Substitutions in a nanobody designed against Pcc1

The starting design is a 122-residue nanobody (VHH) that lies along a strand and against a helical face of Pcc1, a subunit of the KEOPS complex from Sulfuracidifex metallicus. All structures and binding outcomes described here come from computational prediction, not from measurement.

Target sequence: MNAKVNVKLSNIEGKNAELLYGAIRQEEIDKDLVTLELEGNSLSIKICACSYTKTRAILNSYILWLYTILQSLEEVEKNDREITP

Starting nanobody sequence: EVQLQASGGGFVQPGGSLRLSCAASGATLSNYAMGWFRQAPGKEREFVSAIATLGITIHYYADSVKGRFTISRDNSKNTVYLQMNSLRAEDTATYYCAWGSPFDILDNPEYWGQGTQVTVSS

A model of the two together, with the target as the first chain:
């Protein structure tokens, strides 16, 4: 049984959606199971795996990675707020 | 302990719309997910949609409902909504609200509400 799930990450500030898409695309894992799309300020991830357990594991890896990148970018933007947009 | 109150089910014709609501109480609200599963008679319960917060907003949709269903959240009421458009006969099921970690919502939520019946028939 294949579990197909579509995920949309929204409320991503500025150019961060483009940065996340670029980083993930370069480091793609499980290319057969995952499709990434950038839609304006939203990042979409489609996952089709053999079970919801595998889909969850793949998705959680992406979510954790994205969360870590976003936290890092937020710290940089906070420190450079006066100089950068 | 989290308690979930689901509502909004009913009878509707194919092509019609319904909006489900699920209110949570007793929950710690930081970094949580709420969502919907459904079960038709004789079938396994399946994931439908969820919404989570991890610094950003994450919307989850089973492929079978993407483009037709929209999940949203009103944090002031600790309530999630599932707007169900373009309903089909195969959407007929008991819909269950669920609560859990964003990392567990797809297949192992921690708490469940009572079901609400959605029936799509001519």
């Amino acid at each position: 049984m294949n579990a197909k799930v579509n995920v949309k990450l929204s409320n991503i500030e500025g150019k961060n959606a483009e940065l996340l898409y670029g980083a993930i695309r370069q480091e793609e894992i499980d290319k057969d199971l995952v499709t990434l799309e950038l839609e304006g300020n939203s990042l979409s991830i489609k996952i089709c795996a053999c079970s919801y357990t595998k889909t969850r594991a793949i998705l959680n890896s992406y979510i954790l990675w994205l969360y870590t990148i976003l936290q890092s970018l937020e710290e940089v933007e906070k420190n450079d707020r006066e100089i950068t947009p | 302990e989290v308690q979930l109150q689901a509502s909004g089910g009913g009878f509707v014709q194919p092509g019609g719309s319904l909006r489900l609501s699920c209110a949570a109480s007793g929950a710690t609200l930081s970094n949580y997910a709420m969502g919907w599963f459904r079960q038709a008679p004789g079938k396994e319960r399946e994931f439908v949609s969820a919404i989570a917060t991890l610094g950003i907003t994450i919307h989850y949709y089973a492929d079978s409902v993407k483009g037709r269903f929209t999940i949203s959240r009103d944090n002031s009421k600790n309530t999630v909504y599932l707007q169900m458009n373009s309903l089909r006969a195969e959407d007929t099921a008991t819909y269950y609200c669920a609560w859990g970690s964003p990392f567990d919502i797809l297949d192992n939520p921690e708490y469940w509400g009572q079901g609400t019946q959605v029936t799509v028939s001519s």

Residues are numbered sequentially along each chain, not by an antibody scheme. Nanobody T57, H59, Y61 and D63, running from CDR2 into the framework, form backbone hydrogen bonds with target S10, K8, N6 and K4, respectively. Nanobody I56, I58 and Y60 cover a hydrophobic surface made of target V7, L9, L59, I63 and L70. From CDR3, F103, L106 and D107 reach the helix bearing target R56 and N60, while framework F47 rests against target Y52. Each mutant is made from, and compared with, the current lead, which is initially this design.

With F103→A in CDR3, the modelled interaction gets weaker. The backbone hydrogen bond to target N60 survives, but alanine cannot reproduce the ring's contact with target N60 and I63, and nanobody L106 also loses touch with target R56. A new hydrogen bond from nanobody K66 to target N6 evidently does not compensate.

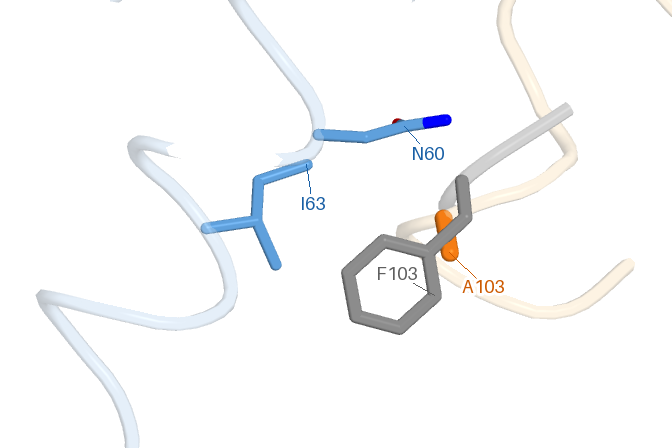
F103→A near target N60 and I63, with the old side chain in gray, the new one in orange and target residues in blue. In every panel, a dashed line is a polar contact in that particular model; the discussion ignores those that don't recur across predictions.

L106→Q, also in CDR3, is strongly disfavored by the calculation. Leucine lies against target V5, R56 and L59, whereas the mutant cannot be placed reliably on the target. A polar amide is probably a poor match for this largely nonpolar patch.

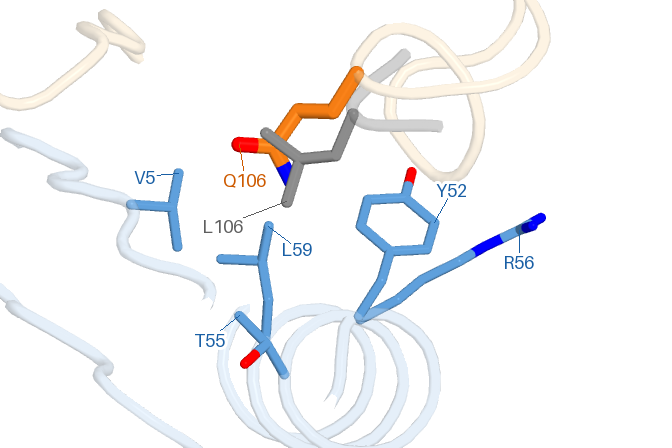
L106→Q with target V5, Y52, T55, R56 and L59.

T57→S in CDR2 scores about level with the current lead and is not adopted. Serine keeps both the backbone pairing with target S10 and the hydrogen bond to target N11, suggesting that the threonine methyl group contributes little.

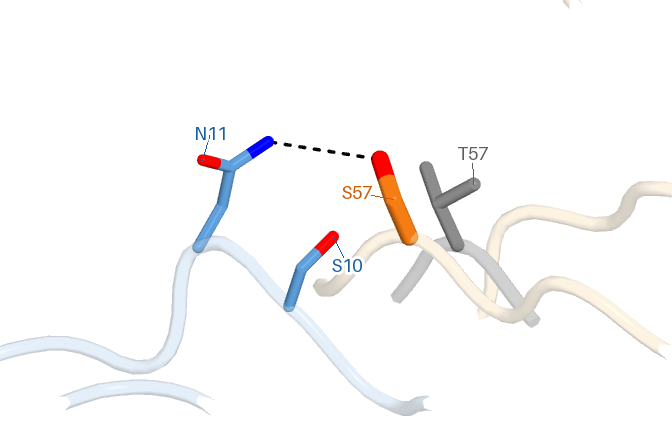
T57→S beside target S10 and N11.

The CDR3 pair P102→H/F103→E is predicted to be damaging. In the current lead, P102 only grazes target N60, while F103 covers target N60 and I63. The mutant has no dependable binding geometry. Putting a charge in place of the ring is a plausible cause, although the loss of proline may also loosen the loop.

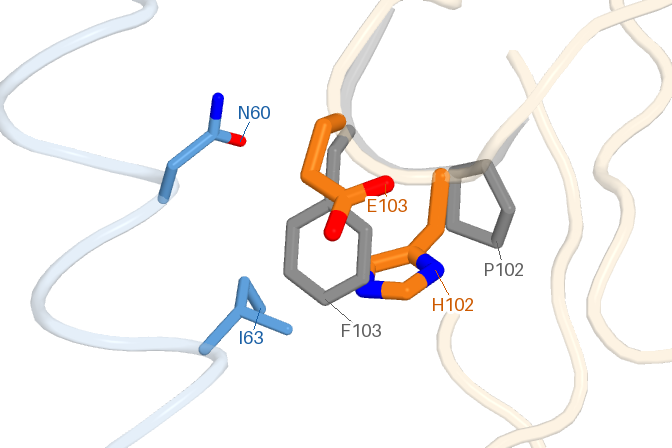
P102→H/F103→E near target N60 and I63.

F103→S scores below the current lead. Like alanine, serine retains the backbone hydrogen bond to target N60 but gives up the side-chain contact with target N60 and I63. Two small replacements behaving alike suggest that the bulk of the ring matters.

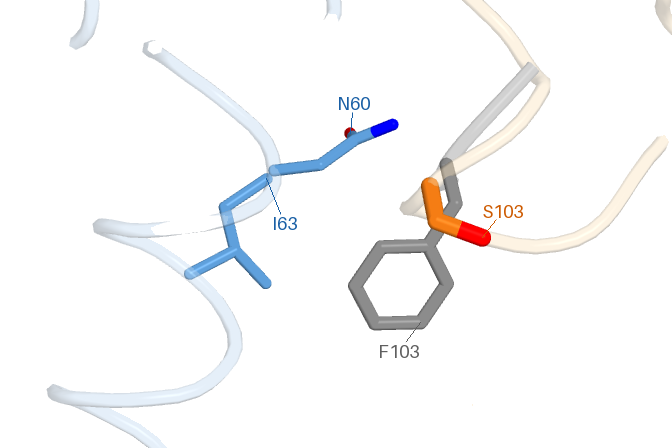
F103→S with target N60 and I63.

L54→N in CDR2 is expected to hurt considerably. The leucine only brushes target I63 and Y67, yet the mutant yields no trustworthy pose. Such light contact does not explain so large an effect; the leucine may help to shape its own loop.

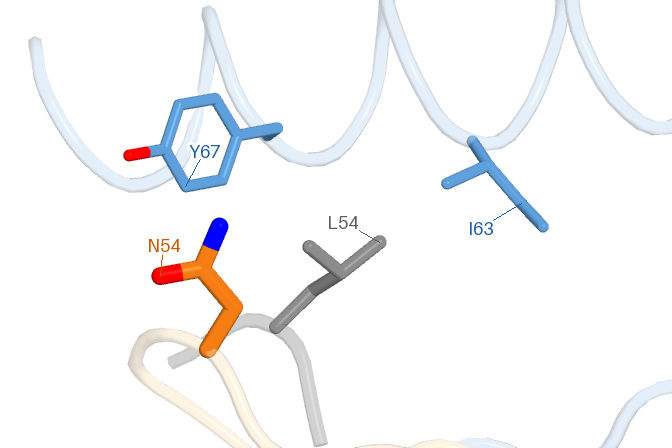
L54→N near target I63 and Y67.

The calculation disfavors T57→L/F103→S/L106→M. The mutant's placement is uncertain, so its contacts cannot be read. It removes the hydroxyl next to target N11, takes the ring away from target I63 and puts a more flexible side chain by target L59. F103→S is unfavorable alone, so the result says little about the other two substitutions.

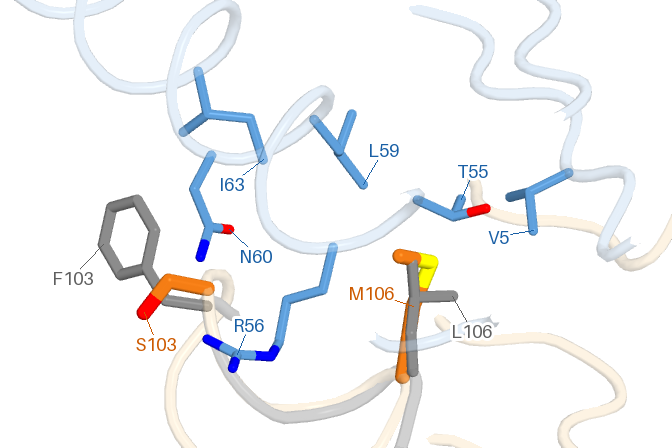
F103→S and L106→M with target V5, T55, R56, L59, N60 and I63.

I58→Y in CDR2 makes the modelled interaction much weaker. Isoleucine fits against target L9 and I63, where the strand meets the helix, and no reliable complex emerges with tyrosine. The larger, hydroxyl-bearing ring probably cannot be accommodated beside the paired backbones.

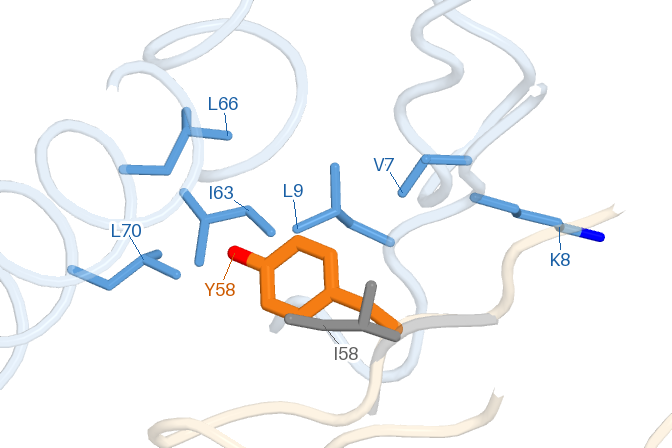
I58→Y, laid onto the earlier design's pose, with target V7, K8, L9, I63, L66 and L70.

I58→V/P102→G/L106→I scores far below the current lead. Valine shortens the side chain facing target L9 and I63, glycine frees the CDR3 backbone, and isoleucine changes the branching next to target L59. The model finds no settled pose, and the loss cannot be assigned to any one substitution.

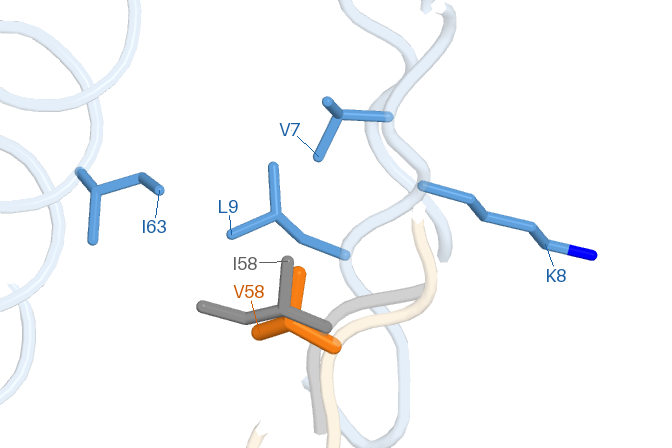
I58→V, laid onto the earlier design's pose, with target V7, K8, L9 and I63.

I56→V/L106→N/D107→Q is expected to hurt. The substitutions trim the side chain touching target L9 and L70, make position 106 polar, and remove the charge that forms a salt bridge with target R56. Any of these could contribute, and the predicted arrangement is too uncertain to distinguish them.

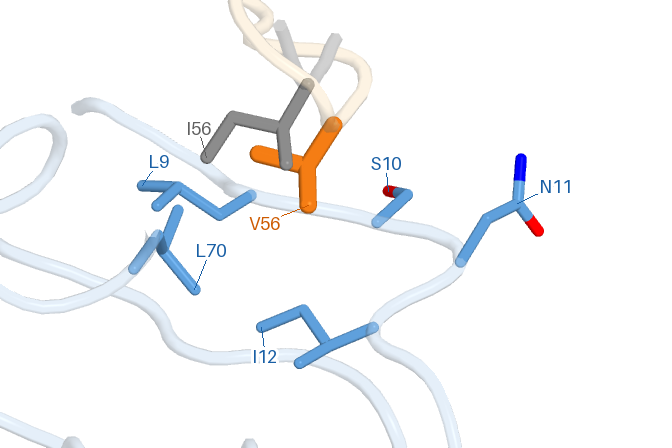
I56→V with target L9, S10, N11, I12 and L70.

For P102→F/F103→R, the modelled interaction gets weaker. The new F102 reaches target I63, but R103 only skims target N60 and L64 and lacks the former backbone hydrogen bond. Elsewhere, nanobody F47, T57 and L106 lose contacts with target Y52, N11 and R56, respectively, while nanobody K66 and the L106 backbone gain hydrogen bonds to target N6 and Y52. In this pairing, a ring one position earlier does not appear to replace F103.

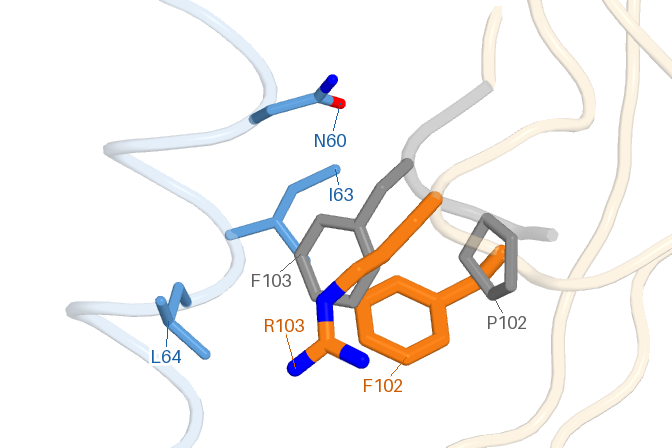
P102→F/F103→R near target N60, I63 and L64.

I58→S is predicted to be severely damaging. The mutant has no well-defined position on the target, and serine would leave target L9 and I63 without their nonpolar partner. Taken with the tyrosine result, this suggests that the site needs a hydrophobic side chain of closely matched size.

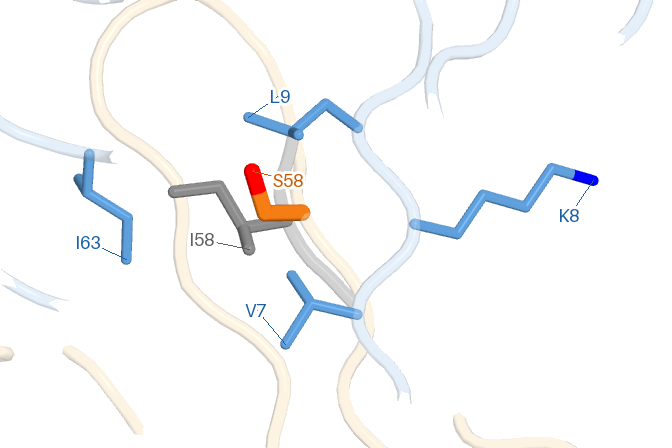
I58→S, laid onto the earlier design's pose, with target V7, K8, L9 and I63.

G55→Q in CDR2 is predicted to be tolerated, with no clear gain, and is not carried forward. Glycine makes no steady contact, whereas glutamine lies against target L70 and forms hydrogen bonds with target Q71 and E74. The added contacts bring no evident benefit, perhaps because exposed polar groups are already well satisfied by water.

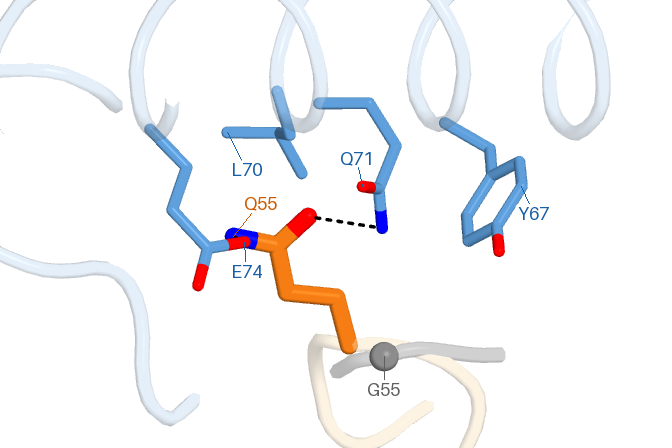
G55→Q with target Y67, L70, Q71 and E74.

G55→K/L106→I is favored by the calculation and becomes the current lead. Where glycine had no stable contact, lysine extends along target Y67, L70 and Q71, with a hydrogen bond to Q71 and a salt bridge to target E74. I106 keeps the contacts with target R56 and L59 and exchanges target V5 for T55. Charge pairing is an attractive explanation, since neutral glutamine gave no gain, but neither substitution is tested alone.

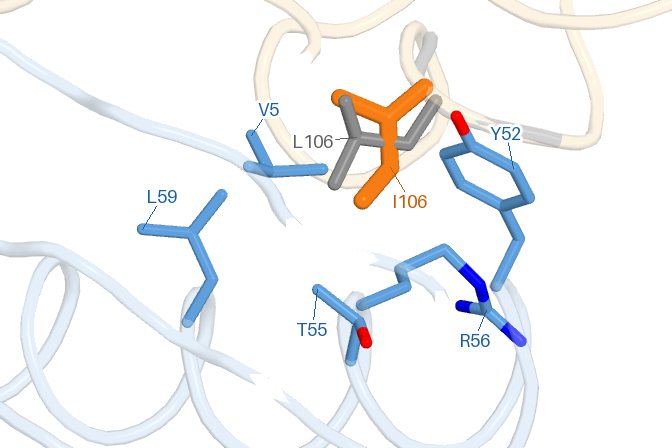
L106→I with target V5, Y52, T55, R56 and L59.

With L54→N/F103→V/I106→R, the modelled interaction gets far weaker. In the current lead, these positions contact target Y67, target N60, I63 and L64, and target T55, R56 and L59, respectively. The mutant cannot be positioned with confidence. L54→N is very unfavorable alone in the starting design; in addition, valine removes the ring and arginine brings a positive charge close to target R56.

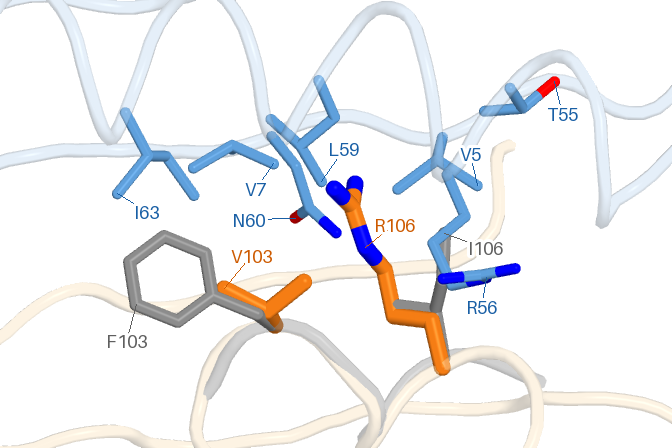
F103→V and I106→R, laid onto the earlier design's pose, with target V5, V7, T55, R56, L59, N60 and I63.

I56→F/D104→Y/N108→D is predicted to be advantageous, and all three substitutions pass into the current lead. F56 keeps the isoleucine's contacts with target L9, I12 and L70 and extends to target I63 and L66. Y104 lies against target R56 in place of the salt bridge made there by D104. Position 108 has no steady contact before or after, and nanobody Y60 loses its contact with target V7. Fuller coverage of the hydrophobic surface may underlie the gain, but this mutant alone cannot show that.

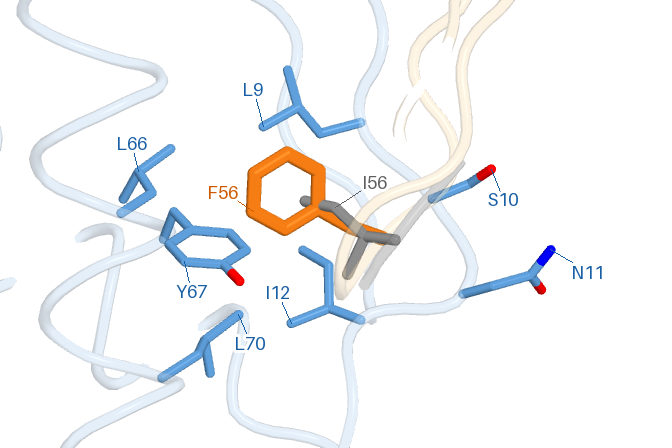
I56→F with target L9, S10, N11, I12, L66, Y67 and L70.

The reversion F56→I scores below the current lead, so F56 stays. Isoleucine still touches target L9, I12 and L70 but no longer reaches target I63 or L66. Nanobody I58, Y60 and K66 pick up contacts with target L9, V7 and N6, respectively, without making up the difference. This comparison isolates a predicted benefit of phenylalanine, probably from filling the space between strand and helix more completely.

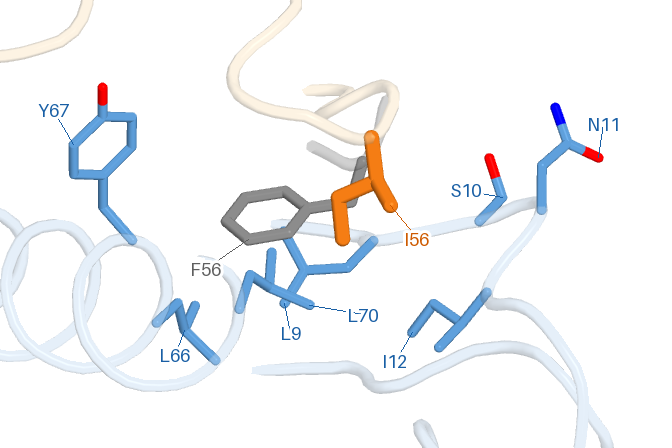
F56→I with target L9, S10, N11, I12, L66, Y67 and L70.

L29→F in CDR1 makes the modelled interaction stronger and is carried forward. Neither residue has a steady contact with the target, so direct contacts do not explain the gain. In CDR2, F56 gains contact with target Y67 as L54 loses it, and I58 regains target L9. The larger side chain may act indirectly by adjusting the neighboring loop.

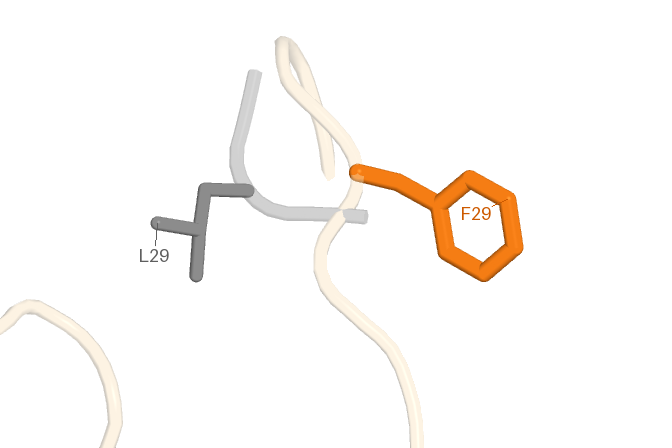
L29→F, with no target residue close enough to be drawn.

This mutant is the best design overall, carrying L29→F/G55→K/I56→F/D104→Y/L106→I/N108→D. It scores far above the starting design, although its predicted interface is only moderately confident.

Final nanobody sequence: EVQLQASGGGFVQPGGSLRLSCAASGATFSNYAMGWFRQAPGKEREFVSAIATLKFTIHYYADSVKGRFTISRDNSKNTVYLQMNSLRAEDTATYYCAWGSPFYIIDDPEYWGQGTQVTVSS

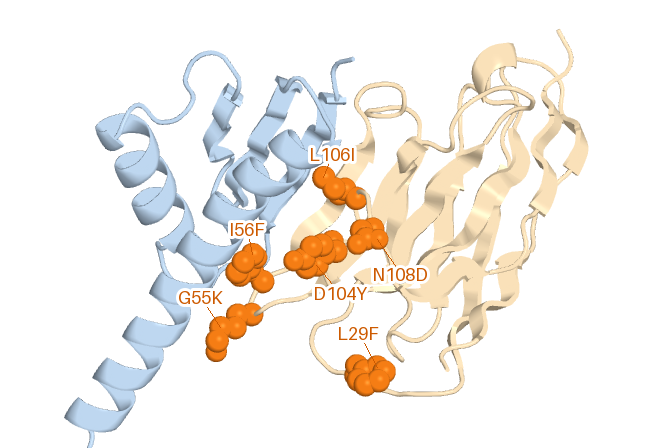
The whole final complex, with the target in pale blue, the nanobody in pale orange and side chains that differ from the start as orange spheres.

Overall, the predictions favor a binder that pairs its backbone with the target strand from K4 to S10 and fills the adjoining hydrophobic surface. Nanobody positions 57, 59, 61 and 63 provide the pairing, with threonine or serine equally suitable at 57. Phenylalanine is preferred to isoleucine at 56, where it meets target L9, I12, I63, L66, Y67 and L70, and isoleucine suits 58, against target L9 and I63. Lysine at 55 complements target E74, though its predicted benefit is seen only together with I106.

On the CDR3 side, the calculation favors phenylalanine at 103 over target N60 and I63, and leucine or isoleucine at 106 near target R56. The best design also surrounds that arginine with Y104 and a salt bridge from D107, neither tested in isolation. Phenylalanine at 29 is expected to help from outside the interface. The predictions argue against small residues at 103, tyrosine or serine at 58, asparagine at 54 and glutamine at 106. Charged residues at 103 or 106 appear only in disfavored combinations, and extra surface hydrogen bonds are not in themselves enough to improve predicted binding.